User: The target is a polyhydroxyalkanoic acid system family protein from an unclassified Sphingomonas, possibly just one domain.

Target sequence: MTEPIRIDLPHQLGTAGARARVDGAMADIERRLPAAKLADRRWAGDTLFVTVEMMGQKLATRADIHDSRVHLEIELPAILALFASRIREKIAKEGPKLLA

Starting nanobody, numbered sequentially like the target: QVQLVESGGGLVQAGGSLRLSCTASGRTFSINAYAWFRQAPGKEREFLATVRVADGSTYYMDSVKGRFTISRDKGKNTVYLQMDSLKPEDTAVYYCTALVLDDMIPLYWGQGTQVTVSS

Folding the sequences together gives this model.
Amino acid sequence: MTEPIRIDLPHQLGTAGARARVDGAMADIERRLPAAKLADRRWAGDTLFVTVEMMGQKLATRADIHDSRVHLEIELPAILALFASRIREKIAKEGPKLLA
Amino acid sequence: QVQLVESGGGLVQAGGSLRLSCTASGRTFSINAYAWFRQAPGKEREFLATVRVADGSTYYMDSVKGRFTISRDKGKNTVYLQMDSLKPEDTAVYYCTALVLDDMIPLYWGQGTQVTVSS
């Protein structure tokens, strides 16, 4: 079992604004990642749960929405275990652009 | 734009060994890692092991750890799977894969090679 990626993405949208922006981004993410399917998408309070299916593997993702940050927890499949740092860096770089 | 060709499969008795090879062509400079999967009849594909091209680091699933060894020859764009202490439950089609992270993490797949372990 691989350890999940945990990362905070800063924003200035407030909780309601960030929640709306995250909802709006899901379609863009599916379009930009044609090898991935977003499944089991649901909100519980200000937390979004999504299962990402890609390459025959299922990845649990959660996003906790706060006033000035979004906390992400992303499971990686074993095939990506050696690349967690590179994936974290890419999310840290690209994620805030979706919240700007 | 990455092609992979496996070889080395065949029939072997339980307790025996086989070495699989897989050679990549095309955009080989973009390959970050190789991996092996297998699929037995009626079962889902199973990830087995991966090797990072840059430094040769490896990661194995518990089901094969200690029995299988993944390695690569960076200059030949080739990945190997040394399989020792084979068991009948290792019978499957074995697939080589290449991971290209710049392509939004796509995997490229070989055609597969059959490994059959008789009891």
């Amino acid at each position: 079992m691989t350890e999940p990626i945990r990362i905070d993405l800063p924003h200035q949208l407030g909780t309601a604004g960030a929640r709306a922006r995250v909802d709006g981004a899901m379609a863009d993410i599916e379009r930009r990642l044609p090898a991935a399917k977003l499944a089991d998408r649901r909100w519980a309070g200000d937390t979004l749960f999504v299962t990402v299916e890609m390459m025959g593997q299922k990845l649990a993702t959660r996003a906790d929405i706060h006033d000035s940050r979004v906390h992400l927890e992303i499971e990686l499949p074993a095939i990506l275990a050696l690349f967690a740092s590179r994936i974290r860096e890419k999310i840290a770089k690209e994620g805030p652009k979706l919240l700007a | 734009q990455v092609q992979l060709v496996e070889s080395g499969g065949g029939l072997v008795q339980a307790g025996g060994s086989l070495r699989l090879s897989c050679t990549a062509s095309g955009r080989t400079f973009s390959i970050n890692a190789y991996a092996w999967f297998r699929q037995a009849p009626g079962k889902e594909r199973e990830f087995l092991a991966t090797v990072r091209v840059a430094d040769g680091s490896t990661y194995y699933m518990d089901s094969v750890k200690g029995r299988f060894t993944i390695s690569r020859d960076k200059g030949k764009n080739t990945v190997y799977l040394q399989m020792d202490s084979l068991k009948p439950e290792d019978t499957a089609v074995y697939y080589c894969t290449a991971l290209v992270l710049d392509d939004m993490i796509p995997l490229y797949w070989g055609q597969g090679t059959q490994v059959t372990v008789s009891s």

All structures and binding verdicts here are predicted rather than measured.

How does the first round go, with binder edits A33→I, R52→M and L99→F?

Model: It is far inferior by the score, and no reliable complex emerges. All three original residues touch target F83, and R52 also hydrogen-bonds to the target's L82 backbone. Methionine cannot replace that side-chain bond, and the other two edits may crowd F83.

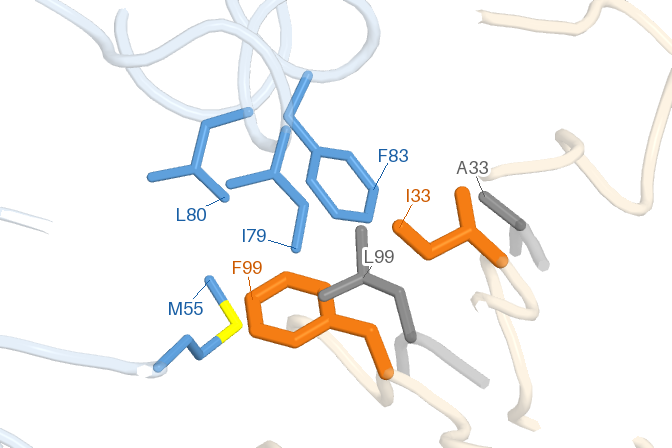
L99→F and A33→I near target I79, L80 and F83, with old side chains gray, new ones orange and target residues blue. These views use one predicted model apiece and draw its polar contacts as dashes; the text follows the consensus of the predictions, so the two can differ.

User: What about A35→V with L99→F?

Model: Again far inferior, with no dependable placement. Binder A35 normally meets target I79, while L99 meets target L80 and F83. Both replacements are larger, so crowding is plausible.

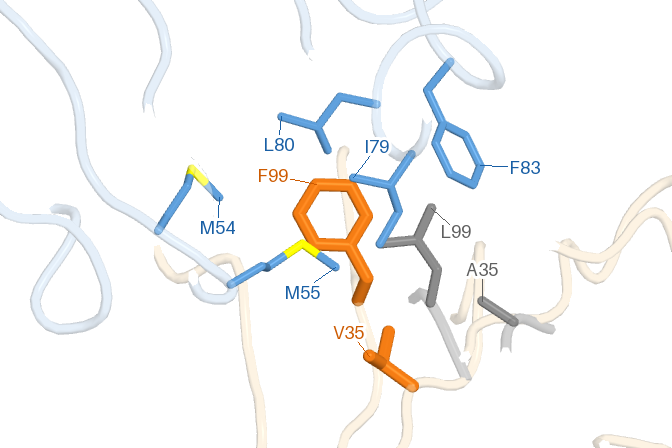
L99→F and A35→V near target I79, L80 and F83.

User: And T58→E with L99→V?

Model: This scores as inferior. The shorter V99 keeps target F83 but trades L80 for I79. Binder position 58 stops grazing target L82, and binder T50 and Y59 lose that residue too.

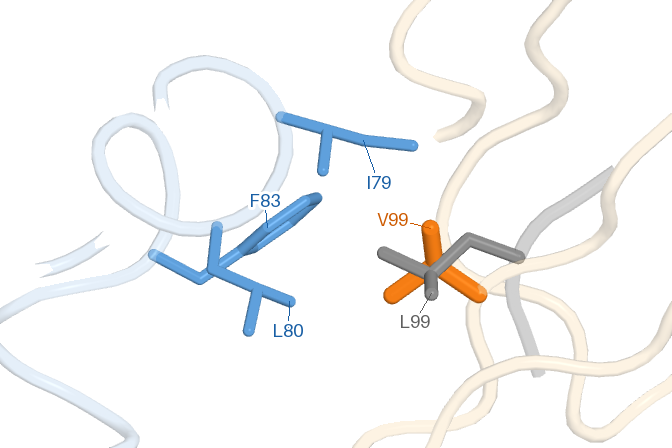
L99→V beside target I79, L80 and F83.

User: A33→V, L99→P and L101→E?

Model: Far inferior, and the binder's position becomes uncertain. All three original side chains lie against target F83, a nonpolar ring that probably suits glutamate poorly. Proline may also distort CDR3, the third binding loop.

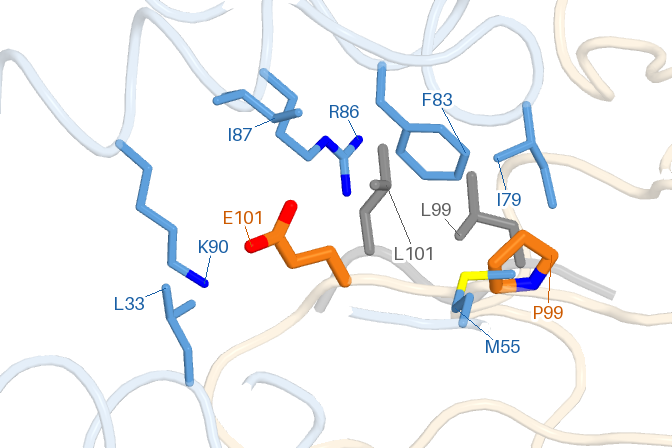
L99→P and L101→E near target F83, R86 and I87.

User: D102→N with L107→R?

Model: The score is about level, so the start remains the running best. N102 just reaches target K90. R107 only brushes target M55, which leucine rested against, but binder I105 gains target M54, perhaps compensating.

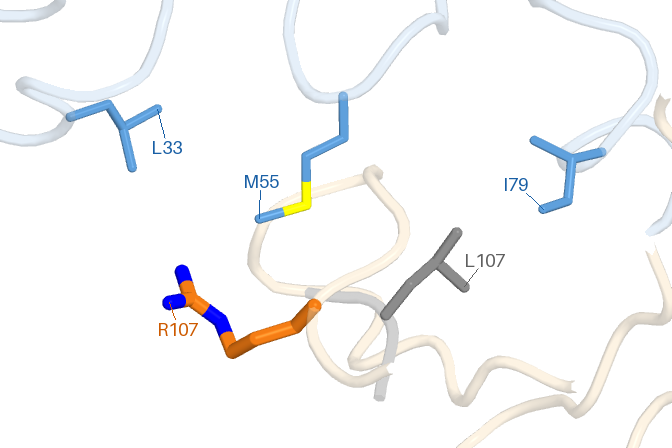
L107→R near target L33, M55 and I79.

User: N32→G with S57→A?

Model: The pair is inferior. Without a side chain, binder position 32 gives up most of its contact with target F83, the likely cost. Position 57 skims target L82 either way.

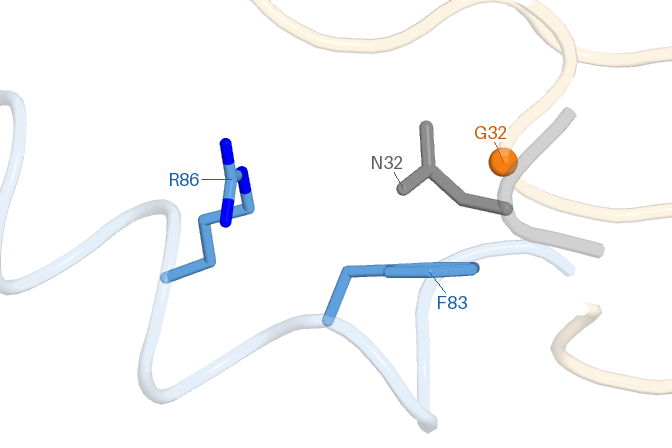
N32→G near target F83 and R86.

User: What if S57→A comes with M104→A?

Model: That is superior by the score, and both edits enter the running best. Binder A57 still skims target L82. M104 had no stable contact, whereas alanine lightly touches target P34 and A35. A smaller residue may let CDR3 settle closer.

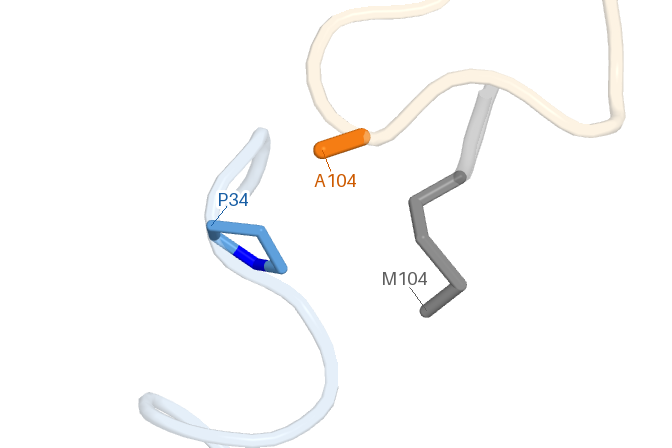
M104→A near target P34, with the old binder overlaid on the new pose.

User: L99→F with L107→F?

Model: The score rates it far inferior, and no credible pose results. Binder L99 had met target L80 and F83, and L107 target M55. Every design with F99 has lost its pose, suggesting the ring fits badly, though it never appears alone.

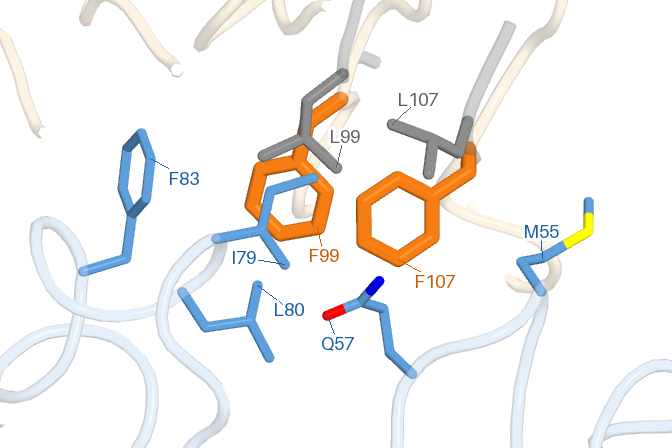
L99→F and L107→F near target M55, L80 and F83.

User: N32→D, A54→S and D102→G?

Model: Essentially a tie, so none is kept. Binder D32 preserves the contact with target F83, and position 54 stays off the interface. G102 forfeits a salt bridge to target R86 at no evident net cost.

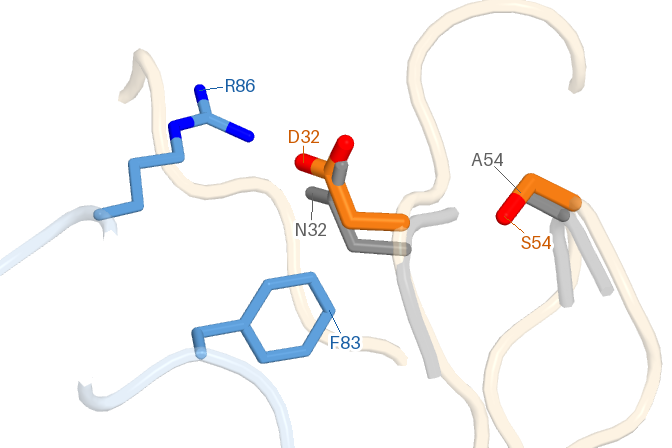
N32→D and A54→S, with target F83 and R86.

User: L101→Q with A104→G?

Model: The result is inferior. Binder L101 lay against target F83 and R86, but polar glutamine holds neither. G104 loses the light touch on target P34 and A35, and binder L99 loses target L80, suggesting a looser CDR3.

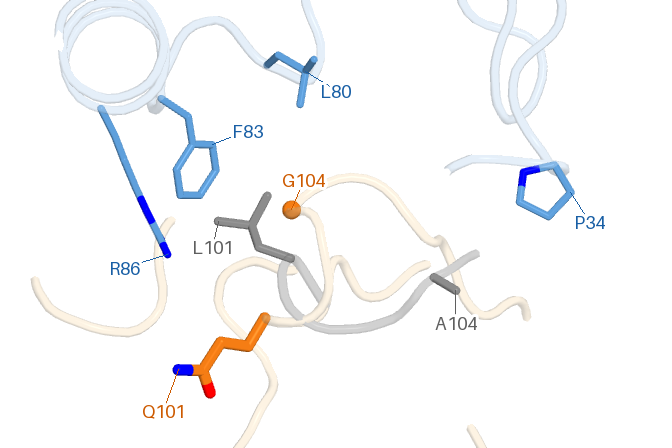
L101→Q and A104→G near target P34, F83 and R86.

User: A33→L with Y59→I?

Model: Inferior by the score, and the binder docks differently. Its new L33 reaches target M55 and I79 as well as F83, while I59 exchanges tyrosine's contacts with target T2, A81 and L82 for I79. Either change in shape could drive the shift.

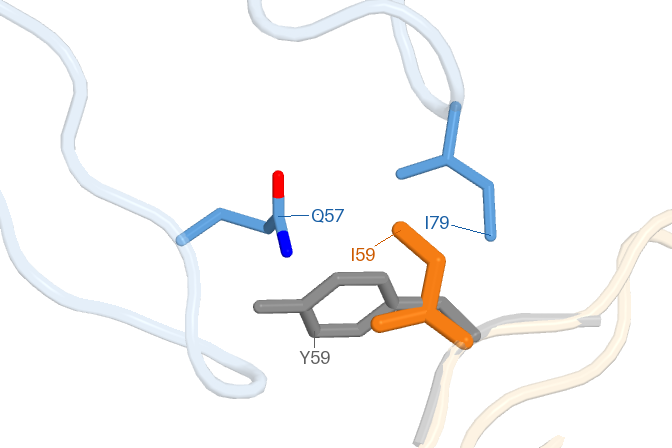
Y59→I near target Q57 and I79, with the old binder overlaid on the new pose.

User: N32→D, Y34→L and P106→I?

Model: This design is superior, and all three carry forward. Binder D32 keeps target F83 and now forms a salt bridge with R86. Neither binder L34 nor I106 contacts the target steadily, and proline's contact with target M55 goes. However, binder F37 gains M55, and binder 101 and 102 gain backbone hydrogen bonds to target R86 and K90. Since D32 made no such bridge earlier, its context probably matters.

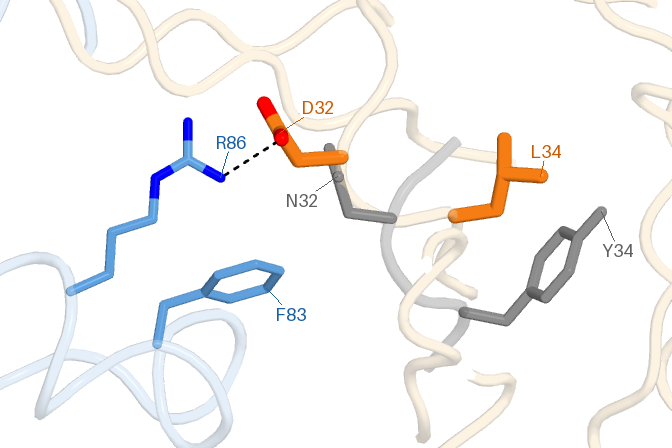
N32→D and Y34→L, with target F83 and R86.

User: L101→I with D102→G?

Model: The score finds it superior, making it the running best. Binder I101 retains target F83 and R86 and adds I87, so its branched shape may fit this helix better. The hydrogen bond to target K90 survives with G102, since it uses the binder's backbone.

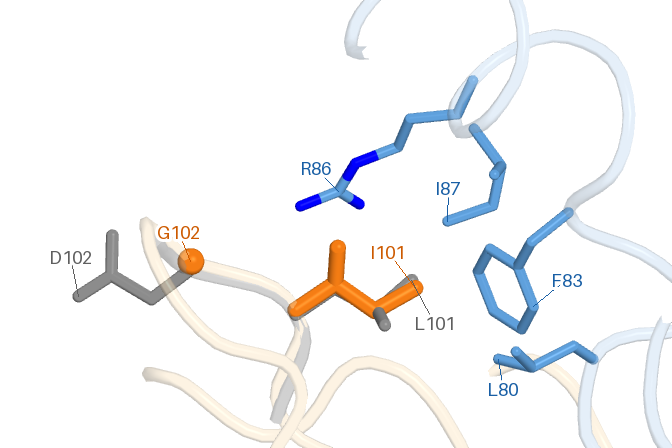
L101→I and D102→G near target F83, R86 and I87.

User: T50→H, I101→V and A104→V?

Model: Inferior, despite new contacts. Binder H50 hydrogen-bonds to the target's I79 backbone, and V104 adds target P34 to R32. Yet the shorter V101 loses target I87, and binder A35 loses target I79. Those losses may outweigh the gains.

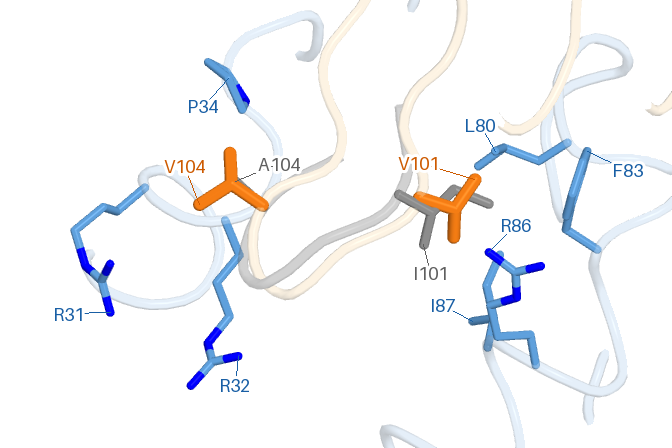
I101→V and A104→V near target R32, P34, F83 and I87.

User: A33→K, A57→E and L99→V?

Model: It comes out far inferior, with no trustworthy arrangement. Lysine brings bulk and charge where binder A33 met target F83, and glutamate puts charge near target L82. V99 kept a pose earlier, so the charged residues are the likelier cause.

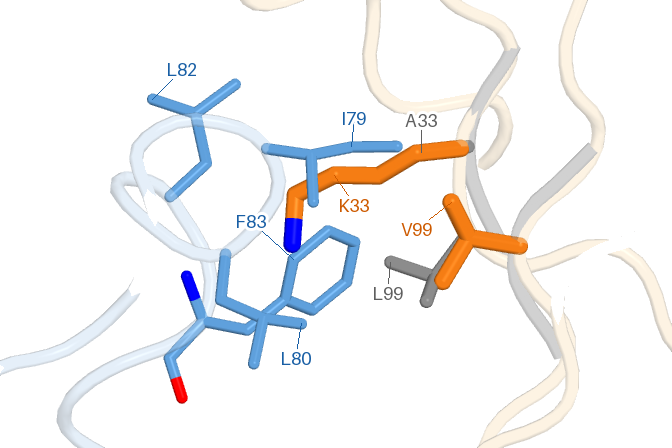
L99→V and A33→K near target L80, L82 and F83, with the variant overlaid on the earlier design's pose.

User: D32→P with A104→I?

Model: By the score, inferior. Binder P32 still touches target F83 but has no charge to pair with R86. I104 moves from target R32 to P34, and binder I101 loses target I87. Either edit could be responsible.

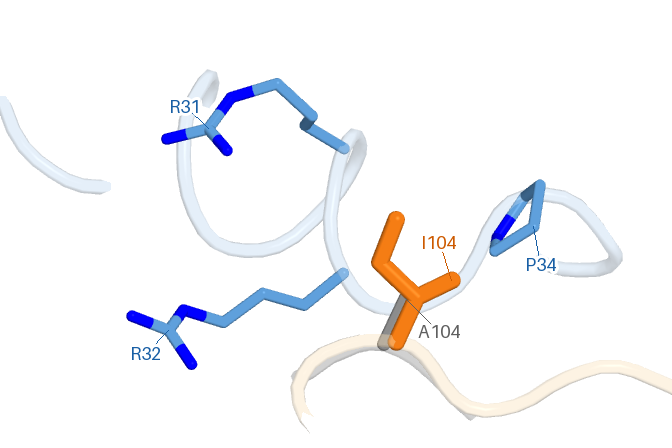
A104→I near target R31, R32 and P34.

User: Y59→L with I105→W?

Model: That proves far inferior. Binder L59 keeps only target L82, losing A78, A81 and a hydrogen bond to the M1 backbone. W105 keeps target L80 and reaches M54, M55 and I87, but gives up L33 and the backbone pairing with target R32. Binder I101 also loses its hydrogen bond to target R86, so the large ring may displace the loop.

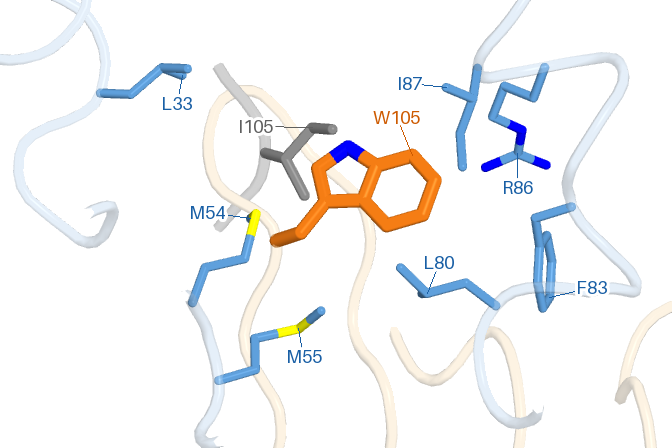
I105→W among target L33, M54, M55, L80 and I87.

User: D32→Y with A33→P?

Model: The score is again far inferior. Binder Y32 loses both target F83 and the R86 salt bridge. P33 still touches F83, but binder L99 and I101 lose it, suggesting the cluster around that ring comes apart.

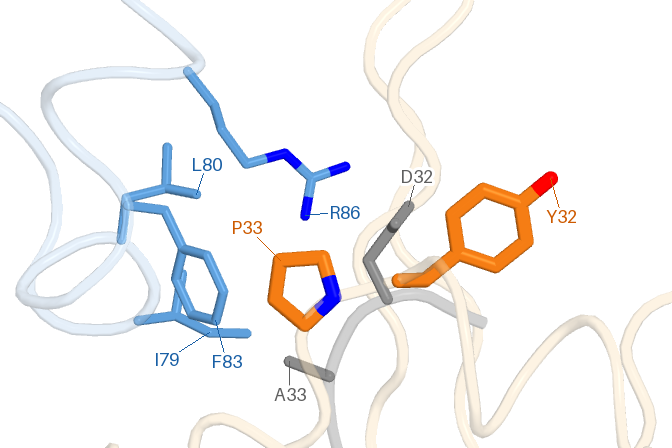
A33→P and D32→Y near target F83 and R86.

User: Which design is best overall, and what does this target want?

Model: The best carries N32→D, Y34→L, S57→A, L101→I, D102→G, M104→A and P106→I. It is far superior to the start by the score, with moderate confidence in its predicted interface.

Final sequence: QVQLVESGGGLVQAGGSLRLSCTASGRTFSIDALAWFRQAPGKEREFLATVRVADGATYYMDSVKGRFTISRDKGKNTVYLQMDSLKPEDTAVYYCTALVIGDAIILYWGQGTQVTVSS

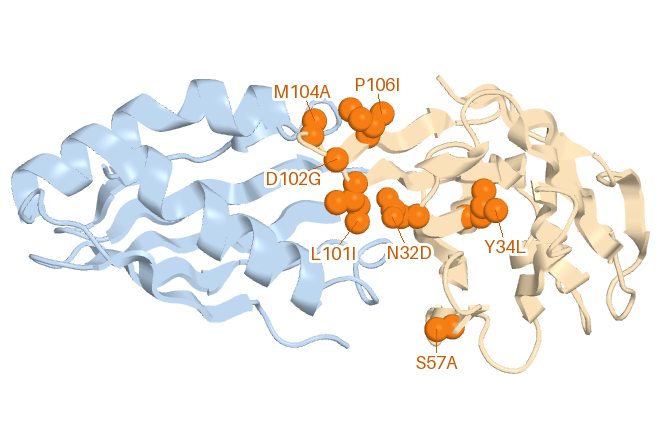
The final complex, with the target pale blue, the binder pale orange and side chains changed from the start as orange spheres.

The predictions favor a close, mostly nonpolar fit around the target's A78–F83 loop. Target F83 is central, surrounded by binder D32, a small A33, R52 and aliphatic L99 and I101. Binder A35, F37 and F47 cover target I79, while F37, L107 and W109 meet target M55.

Alongside this patch, they favor aspartate at binder 32 for target R86, arginine at 52 for the L82 backbone, and tyrosine at 59 for M1, A78, A81 and L82. In CDR3, isoleucine at 101 reaches target I87, alanine at 104 and isoleucine at 105 sit against target R32, and backbone hydrogen bonds engage target R32, R86 and K90.

They disfavor replacing binder A33 or L99, polar side chains at 101, aromatic bulk at 32 or 105, and removing Y59. Since the edits all came in groups, these preferences remain inferences.